The starting design was a helical minibinder of 82 residues, set against a tetratricopeptide repeat protein from Providencia.

Target sequence: MAQFYLAEMYFEGKGVSKNYSRAIEWYIKSANQGYADAQLELGYLYYYGDVIKQDKDKASELFKKACLNGIEDYDELCAEWR

Starting binder sequence: SVTFEEAQANEDLVDEEEIGRRVRRWVRSGRAPSPEEVAAFSDLEVFELLLAVGYALRRAERRGDVAAADTLRRARDRLRAR

Computed backbone of the complex, before any changes:
Amino acid sequence: MAQFYLAEMYFEGKGVSKNYSRAIEWYIKSANQGYADAQLELGYLYYYGDVIKQDKDKASELFKKACLNGIEDYDELCAEWR
Amino acid sequence: SVTFEEAQANEDLVDEEEIGRRVRRWVRSGRAPSPEEVAAFSDLEVFELLLAVGYALRRAERRGDVAAADTLRRARDRLRAR
């Protein structure tokens, strides 16, 4: 949980300058701990390839993990894994 | 319904840049798409729009941007109702 909020701080520039590299680093650590919100956010980053090299296979894997870890309000996204 | 695998295999049939521009236009105008506009979208476009709206909504909620979040929720509801 704390790692996720550190990632959000750097990604949005909340109280610090935006730093996408640090944000991604903390998102990865949080996602590896099984935090569904981090898995979802990192999945989006890989899907669009805006601040990290696009990798839709990694995105799909992360979206699946987020769904299995109980992310809310993404029923259409999660339908194929339920 | 459209899966991630299907979307990836057919990504050339959807202009992801236009998907992003459309969502930003809805947020900027405060106007969700009409049911008529939604009926005209392809299944692949609806999949990509729902994914993009979901991401934008998470960002708006994290920033506390109530107006953007409200517009994005209306857009999501209309896309889901198609």
């Amino acid at each position: 949980m704390a790692q996720f909020y550190l990632a959000e701080m750097y990604f949005e520039g909340k109280g610090v300058s935006k730093n996408y590299s640090r944000a991604i680093e903390w998102y990865i650590k949080s996602a590896n701990q099984g935090y569904a919100d981090a898995q979802l956010e990192l999945g989006y980053l890989y899907y669009y390839g805006d601040v990290i090299k696009q990798d839709k296979d990694k995105a799909s894997e992360l979206f699946k993990k987020a769904c299995l870890n109980g992310i809310e309000d993404y029923d259409e996204l999660c339908a194929e894994w339920r | 319904s459209v899966t991630f695998e299907e979307a990836q295999a057919n990504e050339d049939l959807v202009d992801e840049e236009e998907i992003g521009r459309r969502v930003r236009r809805w947020v900027r105008s405060g106007r969700a798409p009409s049911p008529e506009e939604v009926a005209a979208f392809s299944d692949l476009e609806v999949f990509e729009l729902l994914l993009a709206v979901g991401y934008a909504l998470r960002r708006a909620e994290r920033r506390g941007d109530v107006a953007a979040a409200d517009t994005l929720r209306r857009a999501r509801d209309r896309l889901r109702a198609r």

Most of the contact came from the binder's first and fourth helices. On the first, Phe4 sat among the target's Tyr47, Ser60, Phe63, Leu77 and Trp81. Along the fourth, Leu51 and Tyr55 lay against a cluster of target tyrosines, while Arg58, Arg59 and Arg62 formed salt bridges with an acidic patch. From the fifth helix, binder Arg80 paired with target Glu76.

All structures and outcomes here were computed rather than measured, with each mutation's effect inferred from how a predictive model rated the interface.

## Trial 1: Asp12Gly

Asp12Gly, in the binder's first helix, left predicted binding essentially unchanged. Neither the aspartate nor the glycine made lasting contact with the target, which probably explains the indifference. The starting design was retained.

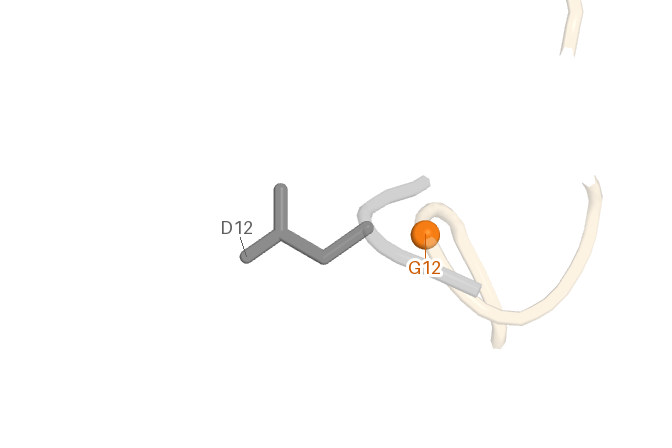
Asp12Gly, with the old side chain in gray and the new in orange; target residues, blue in these close-ups, are too distant to appear here. The close-ups each come from a single predicted structure, whose polar contacts are dashed; the text goes by what most predictions agree on, which may be fewer bonds.

## Trial 2: Arg63Asn

Arg63Asn, in the fourth helix, was expected to enhance affinity. The arginine had no stable partner, and the asparagine only grazed target Glu12 and Lys14. Removing a positive charge near that lysine may have helped, though such faint contacts explain little. This became the best design so far.

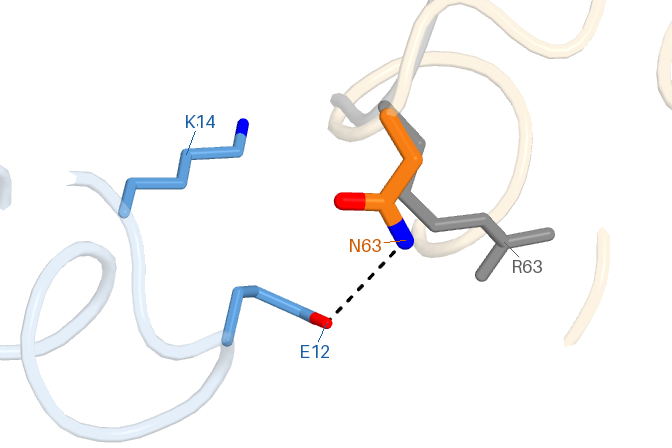
Arg63Asn with target Glu12 and Lys14.

## Trial 3: Tyr55Met

Tyr55Met was predicted to diminish binding sharply. Methionine kept the backbone hydrogen bond to target Tyr44 and still lay against Tyr44 and Tyr48, but binder Arg59 lost its salt bridge to target Glu12. A flexible chain may fit this aromatic surface less well than a broad, rigid ring. Tyrosine stayed.

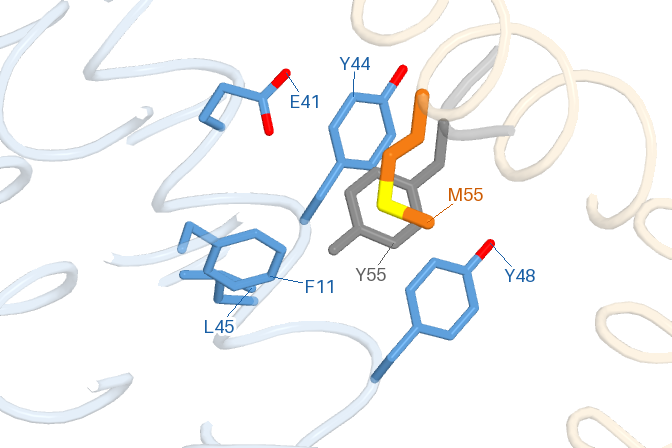
Tyr55Met with target Phe11, Glu41, Tyr44, Leu45 and Tyr48.

## Trial 4: Gly54Asp

Gly54Asp, also in the fourth helix, was computed to be highly favorable. Glycine had offered only a backbone hydrogen bond to target Tyr74, whereas aspartate nestled against Tyr44 and Tyr74 and hydrogen bonded to Tyr44. A carboxylate is a good acceptor for a tyrosine hydroxyl, and it plausibly filled space that glycine had left empty.

Binder Leu51 and Tyr55 gave up their backbone bonds to target Tyr44, while binder Arg59 and Arg80 gained salt bridges to target Glu41 and Asp73, respectively. The mutation was carried forward.

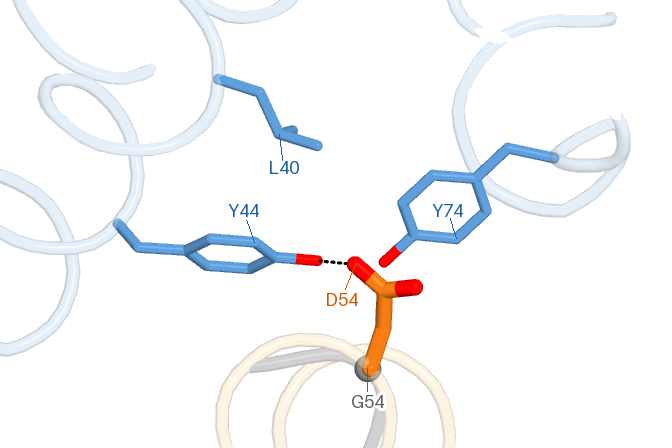
Gly54Asp with target Leu40, Tyr44 and Tyr74.

## Trial 5: Asp54Asn

Asp54Asn ranked far lower than the best design so far. Asparagine still touched target Tyr74, but it left Tyr44 and hydrogen bonded to Glu76 instead. Since the two side chains are nearly the same size, the charged acceptor appeared to matter more than simply filling the space. Aspartate was kept.

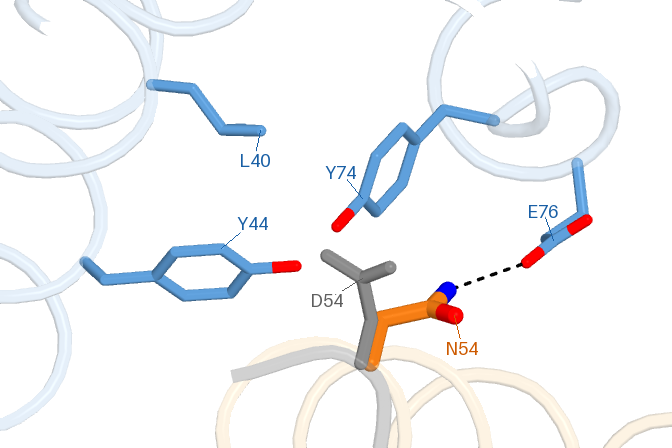
Asp54Asn with target Leu40, Tyr44, Tyr74 and Glu76.

## Trial 6: Leu51Tyr

With Leu51Tyr, the design was much less likely to bind, by the model. Leucine had rested against target Tyr47 near the middle of the interface. The variant could not be placed reliably, so its contacts are unknown, but the larger, polar-tipped ring may have crowded the site. Leucine remained.

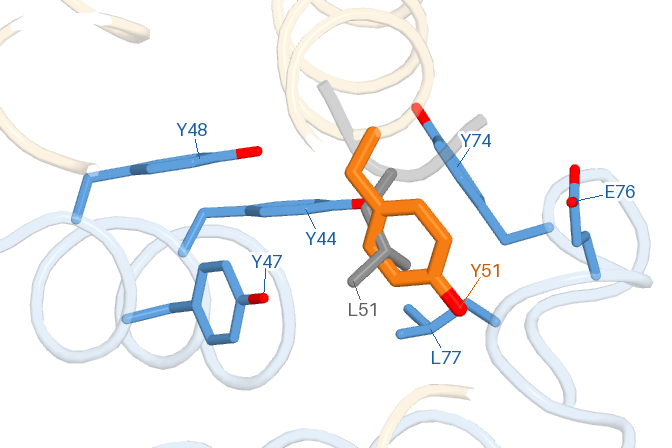
Leu51Tyr with target Tyr44, Tyr47, Tyr48, Tyr74, Glu76 and Leu77.

## Trial 7: Phe4Lys

Phe4Lys was expected to reduce affinity greatly. The binder's phenylalanine had occupied the pocket of target Tyr47, Ser60, Phe63, Leu77 and Trp81, with its backbone bonded to Glu80. Lysine held none of these contacts, presumably because burying a charge among greasy side chains is costly. The pose shifted, bringing binder Phe47 against target Glu80 and Trp81, and the mutation was dropped.

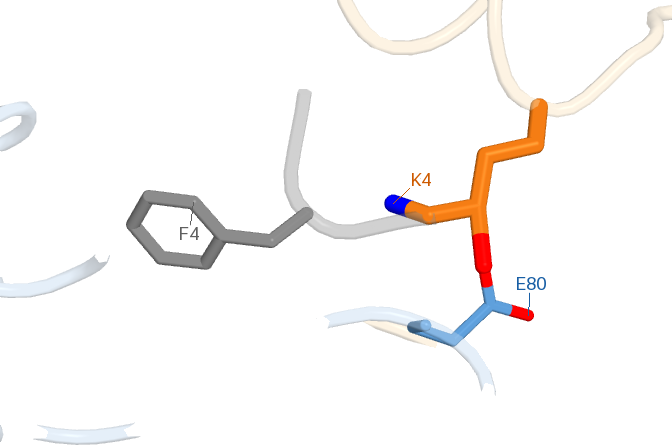
Phe4Lys with target Glu80, the old binder laid onto the new pose.

## Trial 8: Glu16Arg, Arg58Lys and Arg80Gly

Together, Glu16Arg, Arg58Lys and Arg80Gly were computed to be strongly unfavorable, and no dependable binding arrangement emerged. Previously, binder Glu16 had paired with target Lys56, Arg58 had leaned on target Leu40, and Arg80 had bridged target Asp73 and Glu76. Reversing one charge and deleting another could both have hurt, but the three effects could not be separated. None was kept.

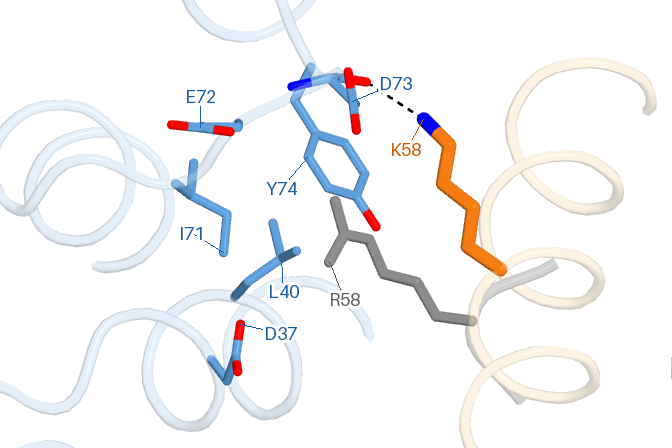
Arg58Lys with target Asp37, Leu40, Ile71, Glu72, Asp73 and Tyr74.

## Trial 9: Leu50Asn

Leu50Asn, in the fourth helix, ranked lower. Leucine had lain against target Glu76, while asparagine found no consistent partner. A glutamate has a nonpolar stem beneath its charge, which leucine probably covered better than a small polar amide could. The mutation was set aside.

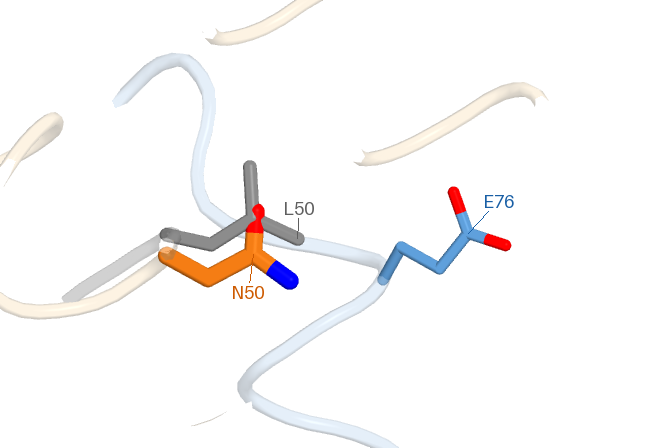
Leu50Asn with target Glu76.

## Trial 10: Leu50Phe

Leu50Phe was predicted to diminish binding. The ring lost leucine's contact with target Glu76 and only brushed Tyr74. New contacts elsewhere, including a hydrogen bond from binder Asp54 to target Tyr74, did not compensate. Taken with the asparagine result, this suggested that the position depended on shape as well as hydrophobicity, and leucine stayed.

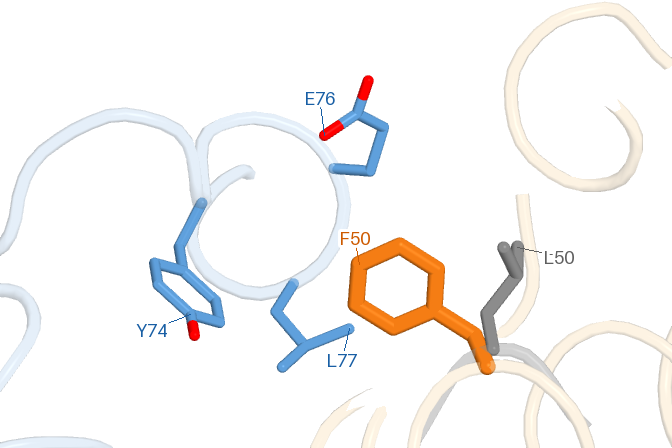
Leu50Phe with target Tyr74, Glu76 and Leu77.

## Trial 11: Arg80Tyr

The model rated Arg80Tyr, in the fifth helix, as less likely to bind. Arginine had formed salt bridges with target Asp73 and Glu76 and a hydrogen bond to the Asp73 backbone. Tyrosine merely rested on Glu76, and binder Phe4 lost touch with target Tyr47 and Ser60. This acidic edge seemed to prefer a positive partner, so arginine was retained.

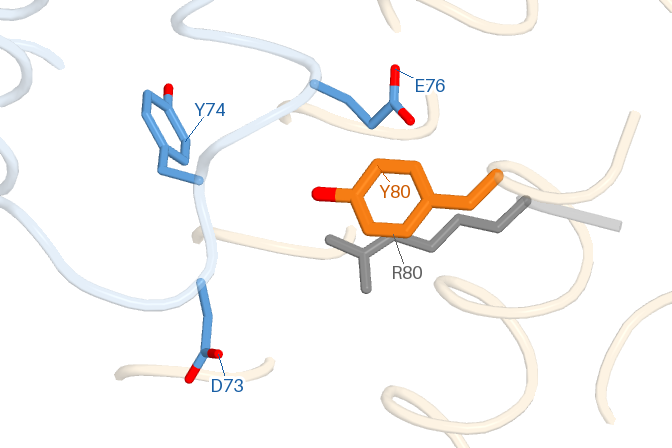
Arg80Tyr with target Asp73, Tyr74 and Glu76.

## Trial 12: Glu5Ala, Glu16Leu and Ala52Arg

The combination of Glu5Ala, Glu16Leu and Ala52Arg was predicted to boost binding. In the first helix, Glu5 had sat near the like charge of target Glu80; alanine removed that mismatch and made a backbone hydrogen bond to the same residue. In the second helix, Leu16 traded a salt bridge with target Lys56 for nonpolar contact with Tyr47.

In the fourth, Arg52 kept alanine's backbone bond to target Tyr48 and added contact with that residue. Any of these changes could have contributed, and all three entered the best design so far.

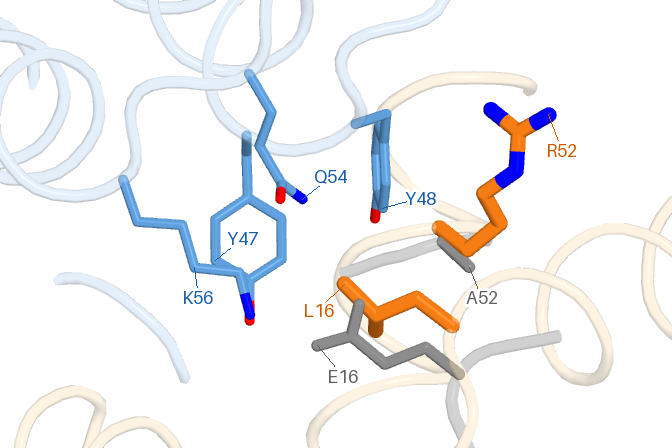
Glu16Leu and Ala52Arg with target Tyr47, Tyr48, Gln54 and Lys56.

## Trial 13: Arg52Asn

Arg52Asn ranked about level with the best design so far. Asparagine preserved both the backbone hydrogen bond and the close contact with target Tyr48, so arginine's charge and length were apparently dispensable. With nothing gained, Arg52 stayed.

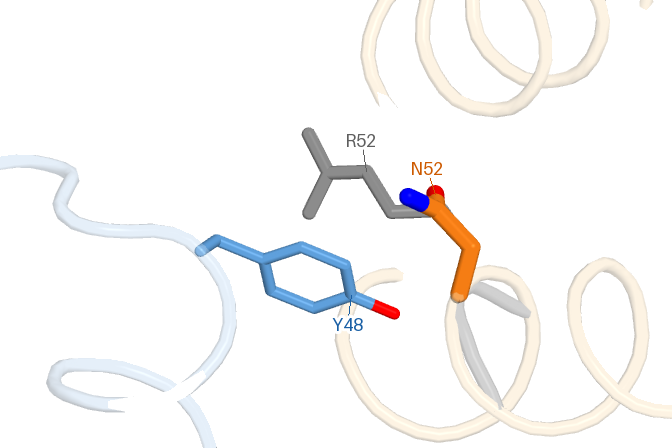
Arg52Asn with target Tyr48.

## Trial 14: Leu50Phe, Tyr55Asn and Arg58Phe

Leu50Phe, Tyr55Asn and Arg58Phe together were expected to reduce affinity substantially. Phe50 maintained contact with target Glu76, while Asn55 still reached Tyr44 and Tyr48 but lost Glu41. Phe58 spread over target Asp37, Leu40 and Glu41, where arginine had touched only Leu40.

Swapping a cation for a nonpolar ring between acids may have been costly, but Leu50Phe had already ranked lower alone, and position 55 had also lost its ring. The set was discarded.

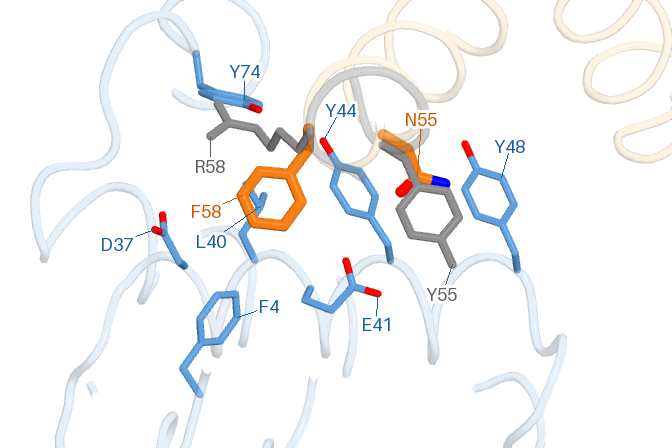
Arg58Phe and Tyr55Asn with target Phe4, Asp37, Leu40, Glu41, Tyr44, Tyr48 and Tyr74.

## Trial 15: Tyr55Asn

On its own, Tyr55Asn was computed to be very unfavorable. Tyrosine had spanned target Glu41, Tyr44 and Tyr48. Asparagine hydrogen bonded to Glu41 and touched Tyr44, but no longer reached Tyr48. As with methionine, the missing aromatic face was the likely cause, and this mutation could have accounted for much of the previous trial's drop. It was not adopted.

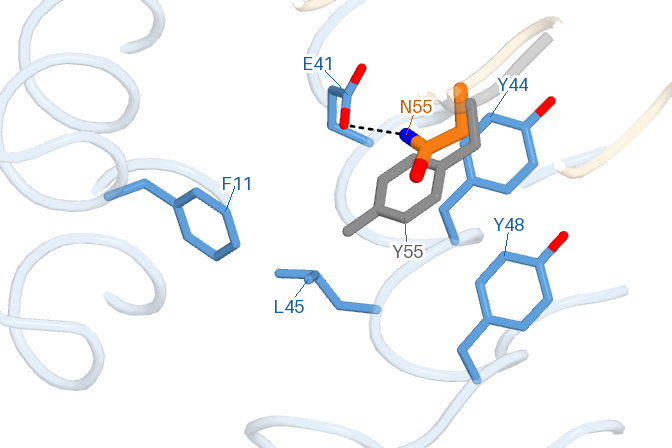
Tyr55Asn with target Phe11, Glu41, Tyr44, Leu45 and Tyr48.

## Trial 16: Phe4Tyr

Phe4Tyr made no real difference to predicted affinity. The binder's tyrosine filled the same pocket and hydrogen bonded to target Ser60, while the backbone bond to Glu80 disappeared. The pocket seemed to accept a hydroxyl as long as the ring remained. Phenylalanine was kept.

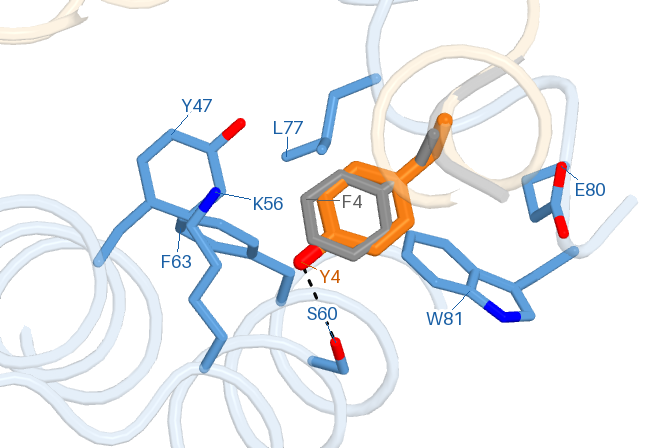
Phe4Tyr with target Tyr47, Lys56, Ser60, Phe63, Leu77, Glu80 and Trp81.

## Trial 17: Phe47Leu, Arg52Ser and Arg59Leu

With Phe47Leu, Arg52Ser and Arg59Leu, the design ranked far lower, and the model could not settle on a placement. Binder Phe47 had only skimmed target Glu76, and Arg52 had contacted target Tyr48. Arg59 had lain against target Phe11 and paired with Glu12. Leucine cannot form that salt bridge, making Arg59Leu a reasonable suspect, although it was never tried alone. All three were dropped.

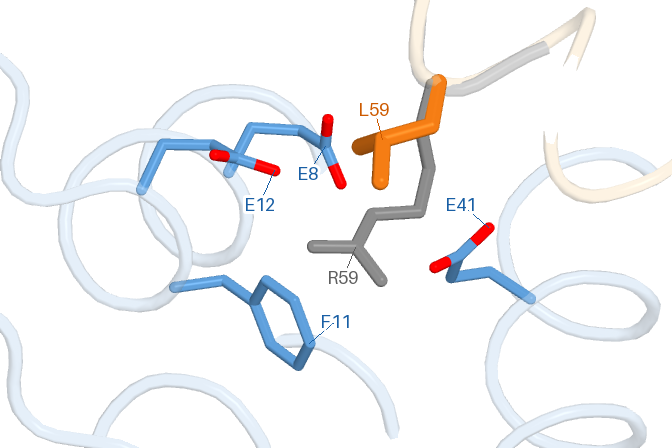
Arg59Leu with target Glu8, Phe11, Glu12 and Glu41, the variant laid onto the earlier design's pose.

## Trial 18: Ala5Lys, Tyr55Phe and Arg58Gly

Ala5Lys, Tyr55Phe and Arg58Gly jointly were predicted to diminish binding markedly. Lys5 retained the backbone bond to target Glu80, and Phe55 kept tyrosine's neighbors while adding target Leu45. Gly58 lost the contact with target Leu40. Glycine could also have loosened the helix and removed a useful charge, but the loss of the Tyr55 hydroxyl or the new lysine may have played a part. These mutations were not kept.

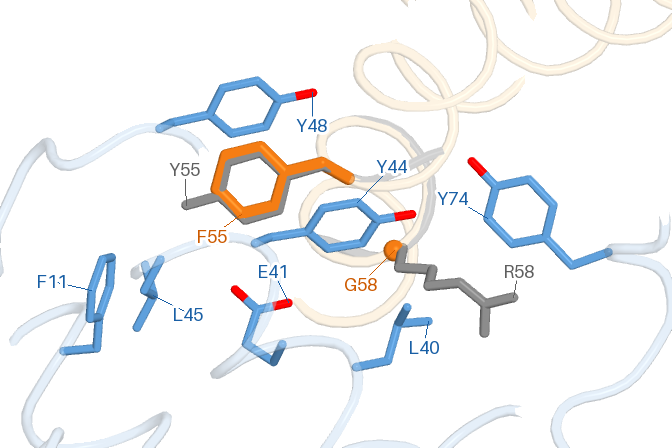
Tyr55Phe and Arg58Gly with target Phe11, Leu40, Glu41, Tyr44, Leu45, Tyr48 and Tyr74.

## The final design

The overall best came from trial 12 and carried Glu5Ala, Glu16Leu, Ala52Arg, Gly54Asp and Arg63Asn. It ranked far higher than the start, with a confidently predicted interface.

Final binder sequence: SVTFAEAQANEDLVDLEEIGRRVRRWVRSGRAPSPEEVAAFSDLEVFELLLRVDYALRRAERNGDVAAADTLRRARDRLRAR

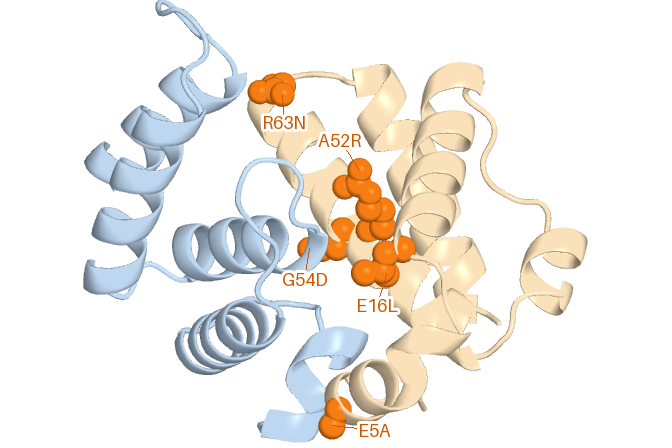
The final complex, with the target in pale blue, the binder in pale orange and the side chains that differ from the start as orange spheres.

The predictions favored an aromatic ring, phenylalanine or tyrosine, at binder position 4, in the pocket lined by target Tyr47, Phe63, Leu77 and Trp81. Along the fourth helix, they favored leucines at 50 and 51, tyrosine at 55 against target Tyr44 and Tyr48, and aspartate at 54 to accept a hydrogen bond from target Tyr44. That aspartate gave the largest computed gain.

Around this core, they favored arginine at 80 facing target Asp73 and Glu76, and asparagine over arginine at 63 near target Lys14. The binder's Arg58 and Arg59 looked worth preserving, and Ala5 and Leu16 looked compatible, though all four were changed only in combinations. Position 52 accepted arginine or asparagine.

The changes to avoid, by the model, were lysine at 4, a bulky ring at 50 or 51, asparagine at 50 or 54, a non-aromatic side chain at 55, and loss of the positive charge at 80.